The target was the DUF4180 domain-containing protein from Nonomuraea.

Target sequence: MPDGYHYADGAPLNGTADVLDLIAETWGREVTWVAVPIERLPADFFTLSSGVAGEITQKFANYRLGLAIVGDAGGHAAASNAVRAWIAEANRGEHLWFVRDEAELAARLSGRVP

Starting antibody Fv, with heavy (H:) and light (L:) chains each numbered sequentially: VH: QVQLQESGPGLVKPSETLSLTCTVSGFSVKKYFTHWVRQAPGKGLEWLGVIGEKGKTAYNTPFTSRLTISVDTSKNQFSLKLSSVTAADTAVYYCARIPPADEDHWGQGTLVTVSS VL: EIVLTQSPDFQSVTPKEKVTITCRASQSDDLMMHWYQQKPDQSPKLLIKHDSNLISGIPSRFSGSGSGTDFTLTINSLEAEDAATYYCQQVSGAVMTFGQGTKLEIK

This is the structural model for those sequences.
């Protein structure tokens, strides 16, 4: 089965409660990833001590979905060594990706063994 | 402390609509998908459908034409309507929070009998 | 649509024996299988999620395994309280399916 994604455009998310709505948007679609524009993320997503990113990522994993953050995370990475290391580690994995645009996401998905 | 409790009529006439409400406490229906599952007497569990906070639903295929699940987040409730019932719809109806959630929580179940 | 077929439908068992219940999915090899116990006149109770993860408070004599289309629930050294009906359950997208159930009775 080829990997596909659902691009979840919309207004900024109000905390972790809105994450289930993103998951529900995949119902009836043949996708294994949800792409979220970086502008939609909760304000404290990049505050690692808040636990928000971990909680959101785990909810997607529980529903067997990958999470791709689409946009420029460079400002966040420049502001914190911990965030920069976390982004690099996430991008080496199979659950959370930070990509600049949908073209990069599509390339990563098509380069994977099915 | 988490509770789900089904309520509604226990007897429904054939061809009418079965209507149940699940009242939830101890968690918010905004934070979890919630489900309806039924069990005919002496039979197995049958998943009916799921609903998310904004009313997005998915239904078990045999029920797509007869089943409506709805949610009222202000009351922390979700509901089931099953139209055009027959004796085959006689069952214990459960509301539940189940996997992929971390822990399962079920209502105690309510028997609905479809009889003339 | 995925159909889950359990085997056996019914088994009369002796305490302290090992019991294996199988669940076969009709398609898809990326399923996450969940297992429930239901005692008479009670709501179902989750035992195992994600194929093999034992739920907190469930005795360690219960274990789950499998992959692809073939999954098993094992009860090592059955106890009298384990007399119940057992269901496998999977999720594909939003759609959930239960197996038909396996009833265990004590001899």
């Amino acid at each position: 089965m080829p990997d596909g994604y659902h691009y979840a455009d919309g207004a900024p998310l109000n905390g972790t409660a809105d994450v289930l709505d993103l998951i529900a948007e995949t119902w009836g679609r043949e996708v294994t990833w949800v792409a979220v524009p970086i502008e939609r993320l909760p304000a404290d997503f990049f505050t690692l001590s808040s636990g928000v990113a971990g909680e959101i990522t785990q909810k997607f994993a529980n529903y067997r979905l990958g999470l791709a953050i689409v946009g420029d995370a460079g400002g966040h990475a420049a502001a914190s060594n911990a965030v920069r290391a976390w982004i690099a580690e996430a991008n080496r994995g199979e659950h959370l990706w930070f990509v600049r645009d949908e073209a990069e996401l599509a390339a990563r998905l098509s380069g994977r063994v099915p | 402390q988490v509770q789900l409790q089904e309520s509604g009529p226990g007897l429904v006439k054939p061809s009418e609509t079965l209507s149940l409400t699940c009242t939830v406490s101890g968690f918010s229906v905004k934070k979890y998908f919630t489900h309806w599952v039924r069990q005919a007497p002496g039979k197995g569990l049958e998943w009916l459908g799921v609903i998310g906070e904004k009313g997005k639903t998915a239904y078990n295929t045999p029920f797509t034409s007869r089943l409506t699940i709805s949610v009222d987040t202000s009351k922390n409730q979700f509901s089931l309507k099953l139209s055009s019932v027959t004796a085959a719809d006689t069952a214990v109806y459960y509301c539940a929070r189940i996997p992929p959630a971390d822990e399962d929580h079920w209502g105690q179940g309510t028997l609905v009998t479809v009889s003339s | 649509e995925i159909v889950l077929t359990q085997s056996p439908d019914f088994q009369s068992v002796t305490p302290k024996e090992k019991v294996t219940i199988t669940c076969r999915a009709s398609q898809s090899d990326d399923l996450m299988m969940h297992w429930y116990q239901q005692k008479p006149d009670q709501s179902p109770k989750l035992l195992i999620k994600h194929d093999s993860n034992l739920i907190s408070g469930i005795p360690s004599r219960f274990s789950g395994s499998g992959s692809g289309t073939d999954f098993t629930l094992t009860i090592n050294s059955l106890e009298a309280e384990d007399a119940a009906t057992y269901y496998c359950q999977q999720v594909s997208g939003a759609v959930m399916t239960f197996g038909q159930g396996t009833k265990l009775e004590i001899k």

Every structure and effect reported here came from a computed prediction of the interface, and none was measured.

## Round 1: H:F33N

Following H:F33N, the complex with the target was predicted to be far less stable. In the starting design, H:Phe33 of CDR-H1 lay against Leu20, Ile23, Ala24, Trp27 and Tyr63 of the target, a largely helical, nonpolar patch well suited to a phenyl ring. The variant could not be placed reliably on the target, probably because the small, polar asparagine left that patch uncovered. The starting design was kept.

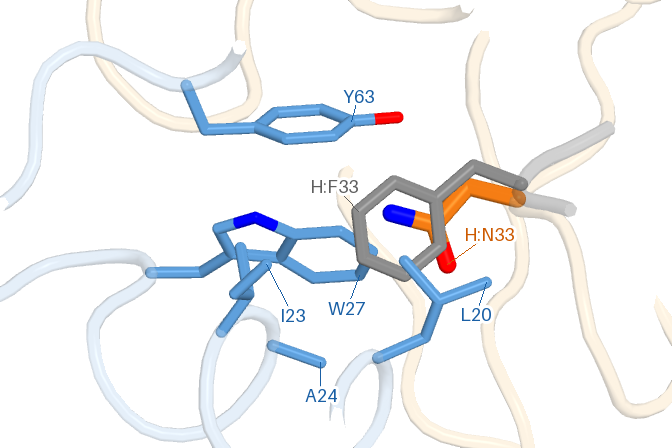
H:F33N is laid onto the earlier pose, with the old side chain in gray, the new one in orange, and target Leu20, Ile23, Ala24, Trp27 and Tyr63 in blue. Only one of the repeated predictions is pictured each time, with dashes for its possible hydrogen bonds; the description keeps to bonds found in a majority of the models.

## Round 2: H:G52L and H:A101L

It seemed that H:G52L and H:A101L together left predicted affinity far lower. H:Gly52 in CDR-H2 had grazed target Trp27, and H:Ala101 in CDR-H3 had grazed target Tyr63. With leucine at both sites, no dependable binding arrangement emerged. One or both positions may have lacked room for a larger side chain, but their effects could not be separated. Neither mutation was retained.

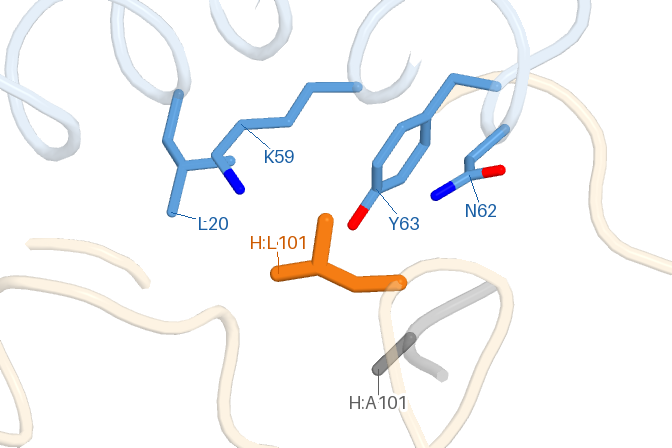
H:A101L is shown with target Leu20, Lys59, Asn62 and Tyr63.

## Round 3: L:M32I

As for L:M32I, the variant was predicted to bind about as tightly as the best design so far. L:Met32 in CDR-L1 rested against Arg64, in a loop of the target, and isoleucine did the same. Either nonpolar side chain could plausibly lie along the aliphatic part of an arginine. Methionine stayed.

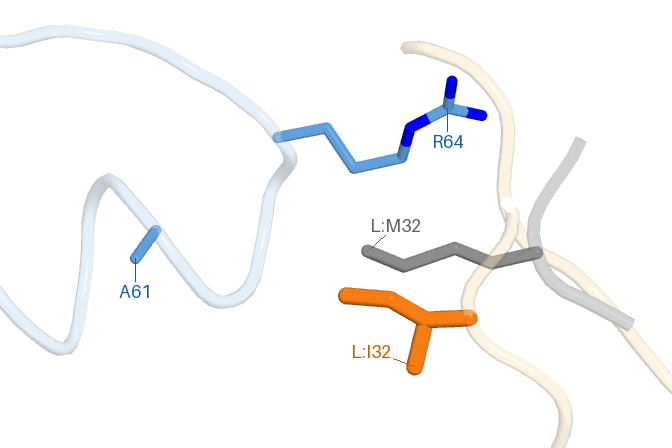
L:M32I is shown with target Ala61 and Arg64.

## Round 4: L:A94M

With L:A94M in place, predicted binding fell. The methyl group of L:Ala94 in CDR-L3 had sat against target Trp27, whereas the variant's placement was too uncertain for contacts to be assigned. Methionine often pairs well with aromatic rings, so the loss suggested a shortage of space beside this tryptophan. Alanine was kept.

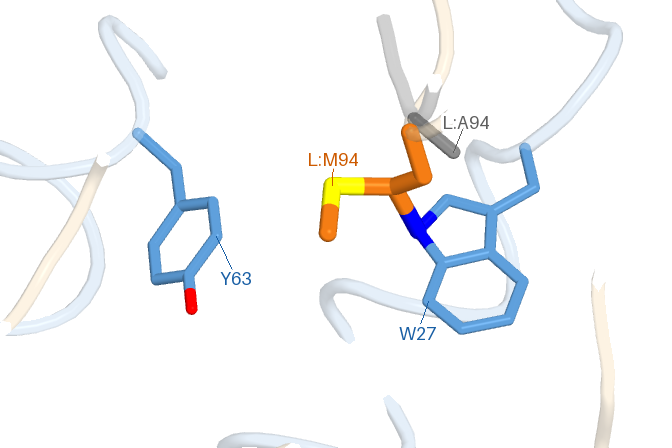
L:A94M is shown with target Trp27 and Tyr63.

## Round 5: H:F33N and H:P100T

Introducing H:F33N and H:P100T greatly decreased the binder's computed affinity. H:Phe33 had covered the nonpolar patch, while H:Pro100 in CDR-H3 had leaned on target Asn62 and Tyr63. The variant had no well-defined position on the target. Since H:F33N alone had already caused a large loss, the result said little about threonine except that it offered no rescue. Both mutations were dropped.

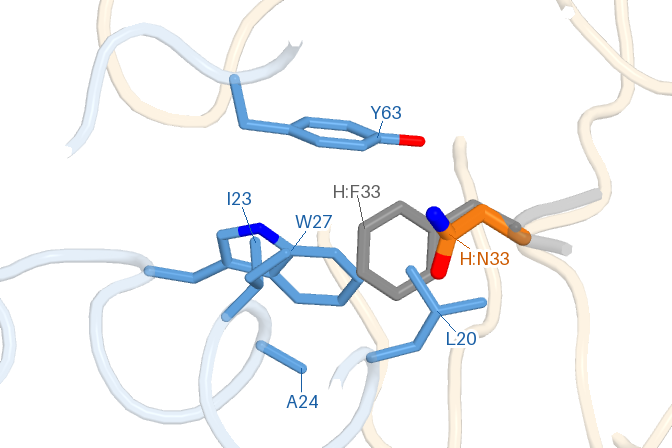
H:F33N is overlaid on the earlier pose beside target Leu20, Ile23, Ala24, Trp27 and Tyr63.

## Round 6: H:F33Y and H:D102E

If H:F33Y and H:D102E were made, the prediction indicated, binding would probably be severely compromised. Both changes were chemically conservative. One added a hydroxyl to the ring on the nonpolar patch, and the other lengthened an acidic CDR-H3 residue that had only skimmed target Asn62. No trustworthy complex was obtained. The cost of burying a hydroxyl among nonpolar groups was one possible cause, although the glutamate could also have contributed. The pair was set aside.

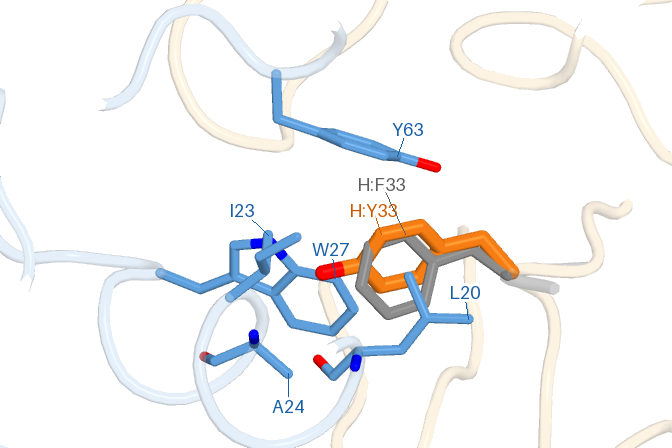
H:F33Y is laid onto the earlier pose among target Leu20, Ile23, Ala24, Trp27 and Tyr63.

## Round 7: H:F33N and L:A94K

Following H:F33N and L:A94K, the modelled complex was much less stable. Both original residues had touched target Trp27, one from each chain, and the variant could not be positioned with confidence. A long, charged lysine might have fitted poorly in the alanine's place, but H:F33N was enough by itself to produce a large loss. The starting design remained the best so far.

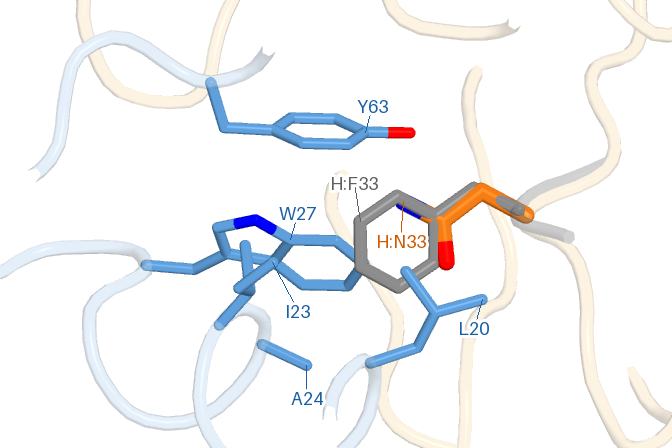
H:F33N is superimposed on the earlier pose with target Leu20, Ile23, Ala24, Trp27 and Tyr63.

## Round 8: H:I51V and L:D30P

It appeared that H:I51V and L:D30P left predicted affinity far higher. In CDR-H2, H:Val51 made only glancing contact with target Trp27, as isoleucine had. In CDR-L1, L:Pro30 preserved the backbone hydrogen bond that aspartate had made to target Arg64.

The contacts therefore did not explain the gain. Proline restricts backbone motion and valine is one carbon smaller than isoleucine, so either might have adjusted how its loop sat, but neither was tested alone. This variant became the best design so far, and both mutations were carried forward.

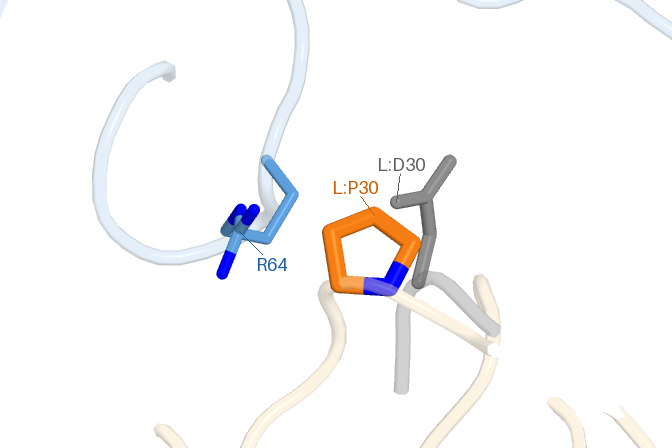
L:D30P is shown with target Arg64.

## Round 9: L:P30D and L:S52F

In the case of L:P30D with L:S52F, the variant was expected to bind much like the best design so far. The restored L:Asp30 only brushed target Arg64, without the backbone hydrogen bond that proline had made. Position L:52 in CDR-L2 had no consistent contact with the target as either serine or phenylalanine.

The result hinted that the previous gain did not require proline, although an indirect, offsetting effect of the phenylalanine could not be excluded. L:Pro30 and L:Ser52 were kept.

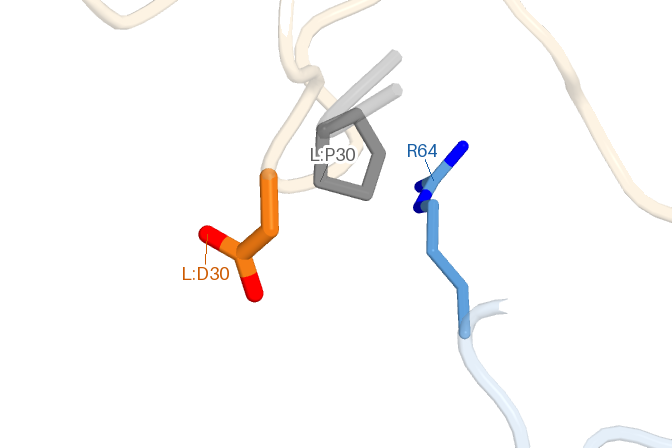
L:P30D is shown with target Arg64.

## Round 10: L:M32I

With L:M32I placed in the round 8 design, predicted binding stayed about level. Here L:Met32 only just reached target Arg64, while isoleucine settled against it more fully. The closer contact brought no evident benefit, and the exchange had now been neutral in two backgrounds. It was not adopted.

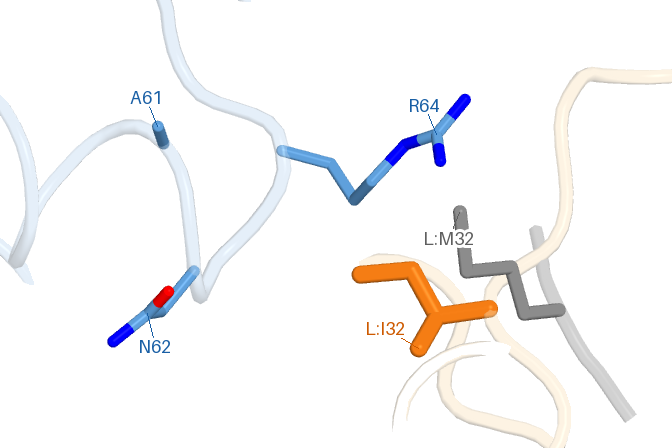
L:M32I is shown with target Ala61, Asn62 and Arg64.

## Round 11: H:K56S

Introducing H:K56S into the binder decreased its predicted affinity. H:Lys56 in CDR-H2 had lain against both Ala24 and Trp27 of the target, whereas serine reached only Trp27. Lysine carries four methylene groups before its charged tip, and these probably supplied a nonpolar surface that the short serine could not replace. Lysine was retained.

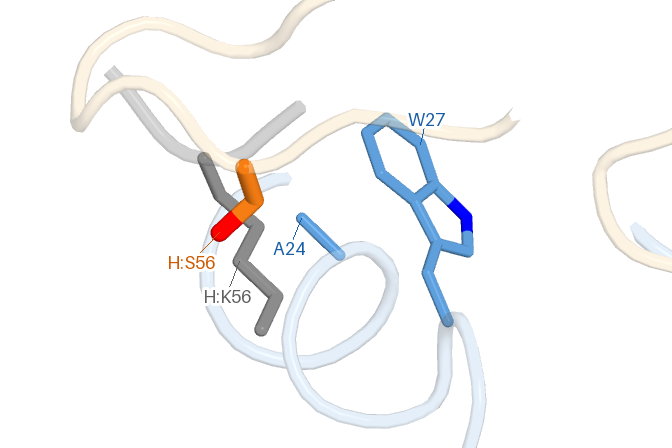
H:K56S is shown with target Ala24 and Trp27.

## Round 12: H:K30I

Were H:K30I made, binding would probably be compromised, according to the prediction. H:Lys30 in CDR-H1 had lightly touched target Ala17 and Leu20. Isoleucine pressed more closely on Ala17 and no longer reached Leu20. A closer nonpolar contact might have been expected to help, so the contacts gave no clear explanation. Isoleucine branches next to the backbone, which may have suited the loop poorly. The mutation was discarded.

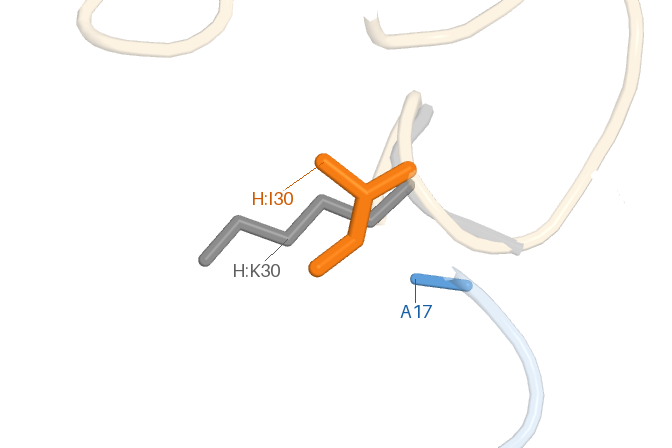
H:K30I is shown with target Ala17.

## Round 13: H:Y32V and H:F33Y

Following H:Y32V and H:F33Y, the complex was computed to be far less stable. H:Tyr32 in CDR-H1 had made marginal contact with target Leu20, next to H:Phe33 on the nonpolar patch. The variant yielded no reliable arrangement. Both variants containing H:F33Y had now fared very poorly, which cast suspicion on the hydroxyl. Each carried a second mutation, however, and here the loss of H:Tyr32 might itself have disturbed the loop. Neither change was kept.

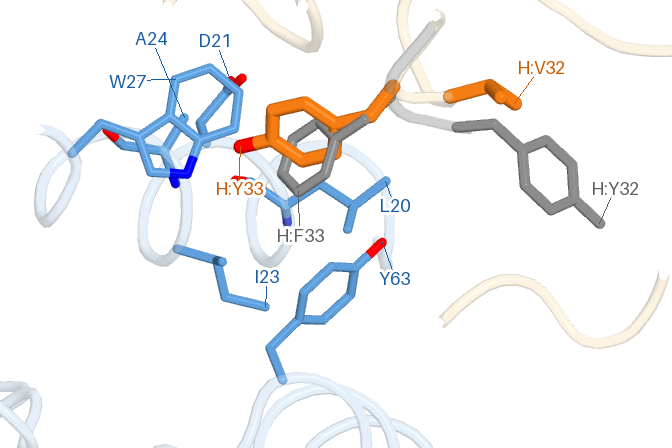
H:F33Y and H:Y32V are laid onto the earlier pose with target Leu20, Asp21, Ile23, Ala24, Trp27 and Tyr63.

## Round 14: H:K30M

It seemed that H:K30M left predicted affinity about where it was. Methionine kept the lysine's faint contact with target Ala17 and lost the one with Leu20. Like isoleucine in round 12, it thus gave up both the positive charge and the Leu20 contact, yet it paid no evident penalty. The comparison pointed to isoleucine's branched shape as the likelier cause of the earlier loss. H:Lys30 remained.

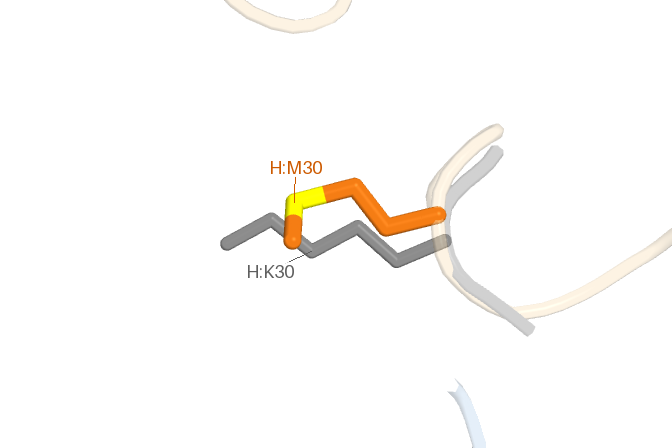
H:K30M is shown with no target residue near enough to be drawn.

## Round 15: H:P99S

As for H:P99S, the variant was predicted to bind more tightly than the best design so far. H:Pro99 in CDR-H3 had made no lasting contact with the target, while serine just reached target Tyr63. So light a touch was unlikely to be the whole explanation. Removing the proline ring may also have let the loop sit more comfortably against Asn62 and Tyr63 of the target. The mutation was carried forward.

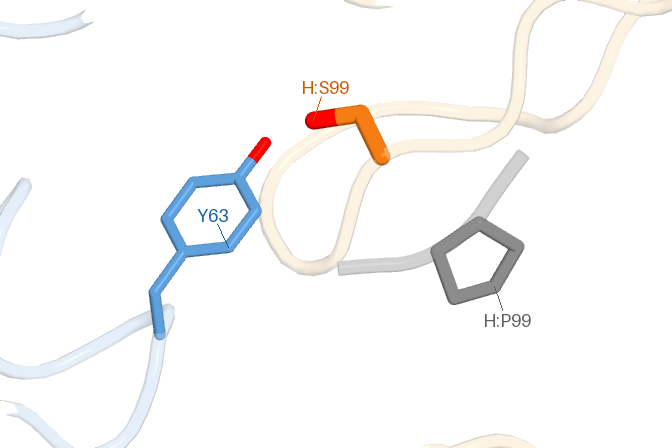
H:P99S is shown with target Tyr63.

## The final design and the target's preferences

The round 15 variant was the best overall, combining H:I51V, H:P99S and L:D30P. It ranked far above the starting design in predicted binding, and its interface was modelled with moderate confidence.

Final sequence: VH: QVQLQESGPGLVKPSETLSLTCTVSGFSVKKYFTHWVRQAPGKGLEWLGVVGEKGKTAYNTPFTSRLTISVDTSKNQFSLKLSSVTAADTAVYYCARISPADEDHWGQGTLVTVSS VL: EIVLTQSPDFQSVTPKEKVTITCRASQSDPLMMHWYQQKPDQSPKLLIKHDSNLISGIPSRFSGSGSGTDFTLTINSLEAEDAATYYCQQVSGAVMTFGQGTKLEIK

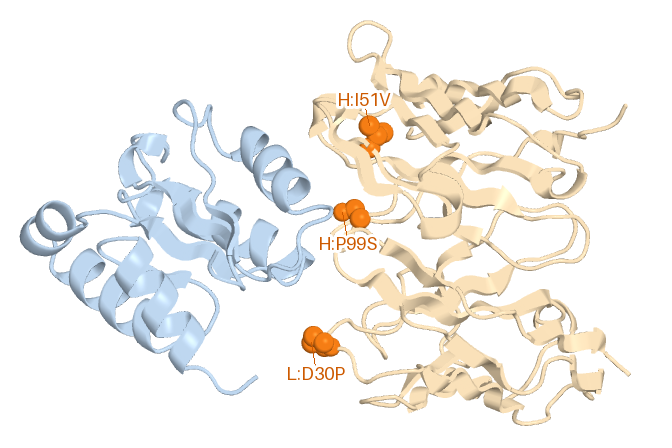
The whole final complex is shown with the target in pale blue, the binder in pale orange, and the side chains that differ from the start as orange spheres.

Above all, the predictions favored phenylalanine at H:33, covering target Leu20, Ile23, Ala24, Trp27 and Tyr63. Around target Trp27, they favored a long side chain at H:56 and a small one at L:94, with H:Val50 and H:Ala58 adding nonpolar contact. H:Pro100 met target Asn62 and Tyr63, L:Leu31 lay against target Arg64, and H:Lys54 formed a salt bridge with target Asp21, although no round isolated these contributions. H:Glu53 remained near the like charges of target Asp18 and Asp21, a possible liability that went untested.

In the supporting loops, the predictions favored serine over proline at H:99, along with the pairing of H:Val51 and L:Pro30. They tolerated methionine or isoleucine at L:32, and the unbranched lysine or methionine at H:30. They weighed against asparagine at H:33, serine at H:56, isoleucine at H:30 and added bulk at L:94. On the weaker evidence of paired mutations, they also disfavored tyrosine at H:33 and leucines placed together at H:52 and H:101.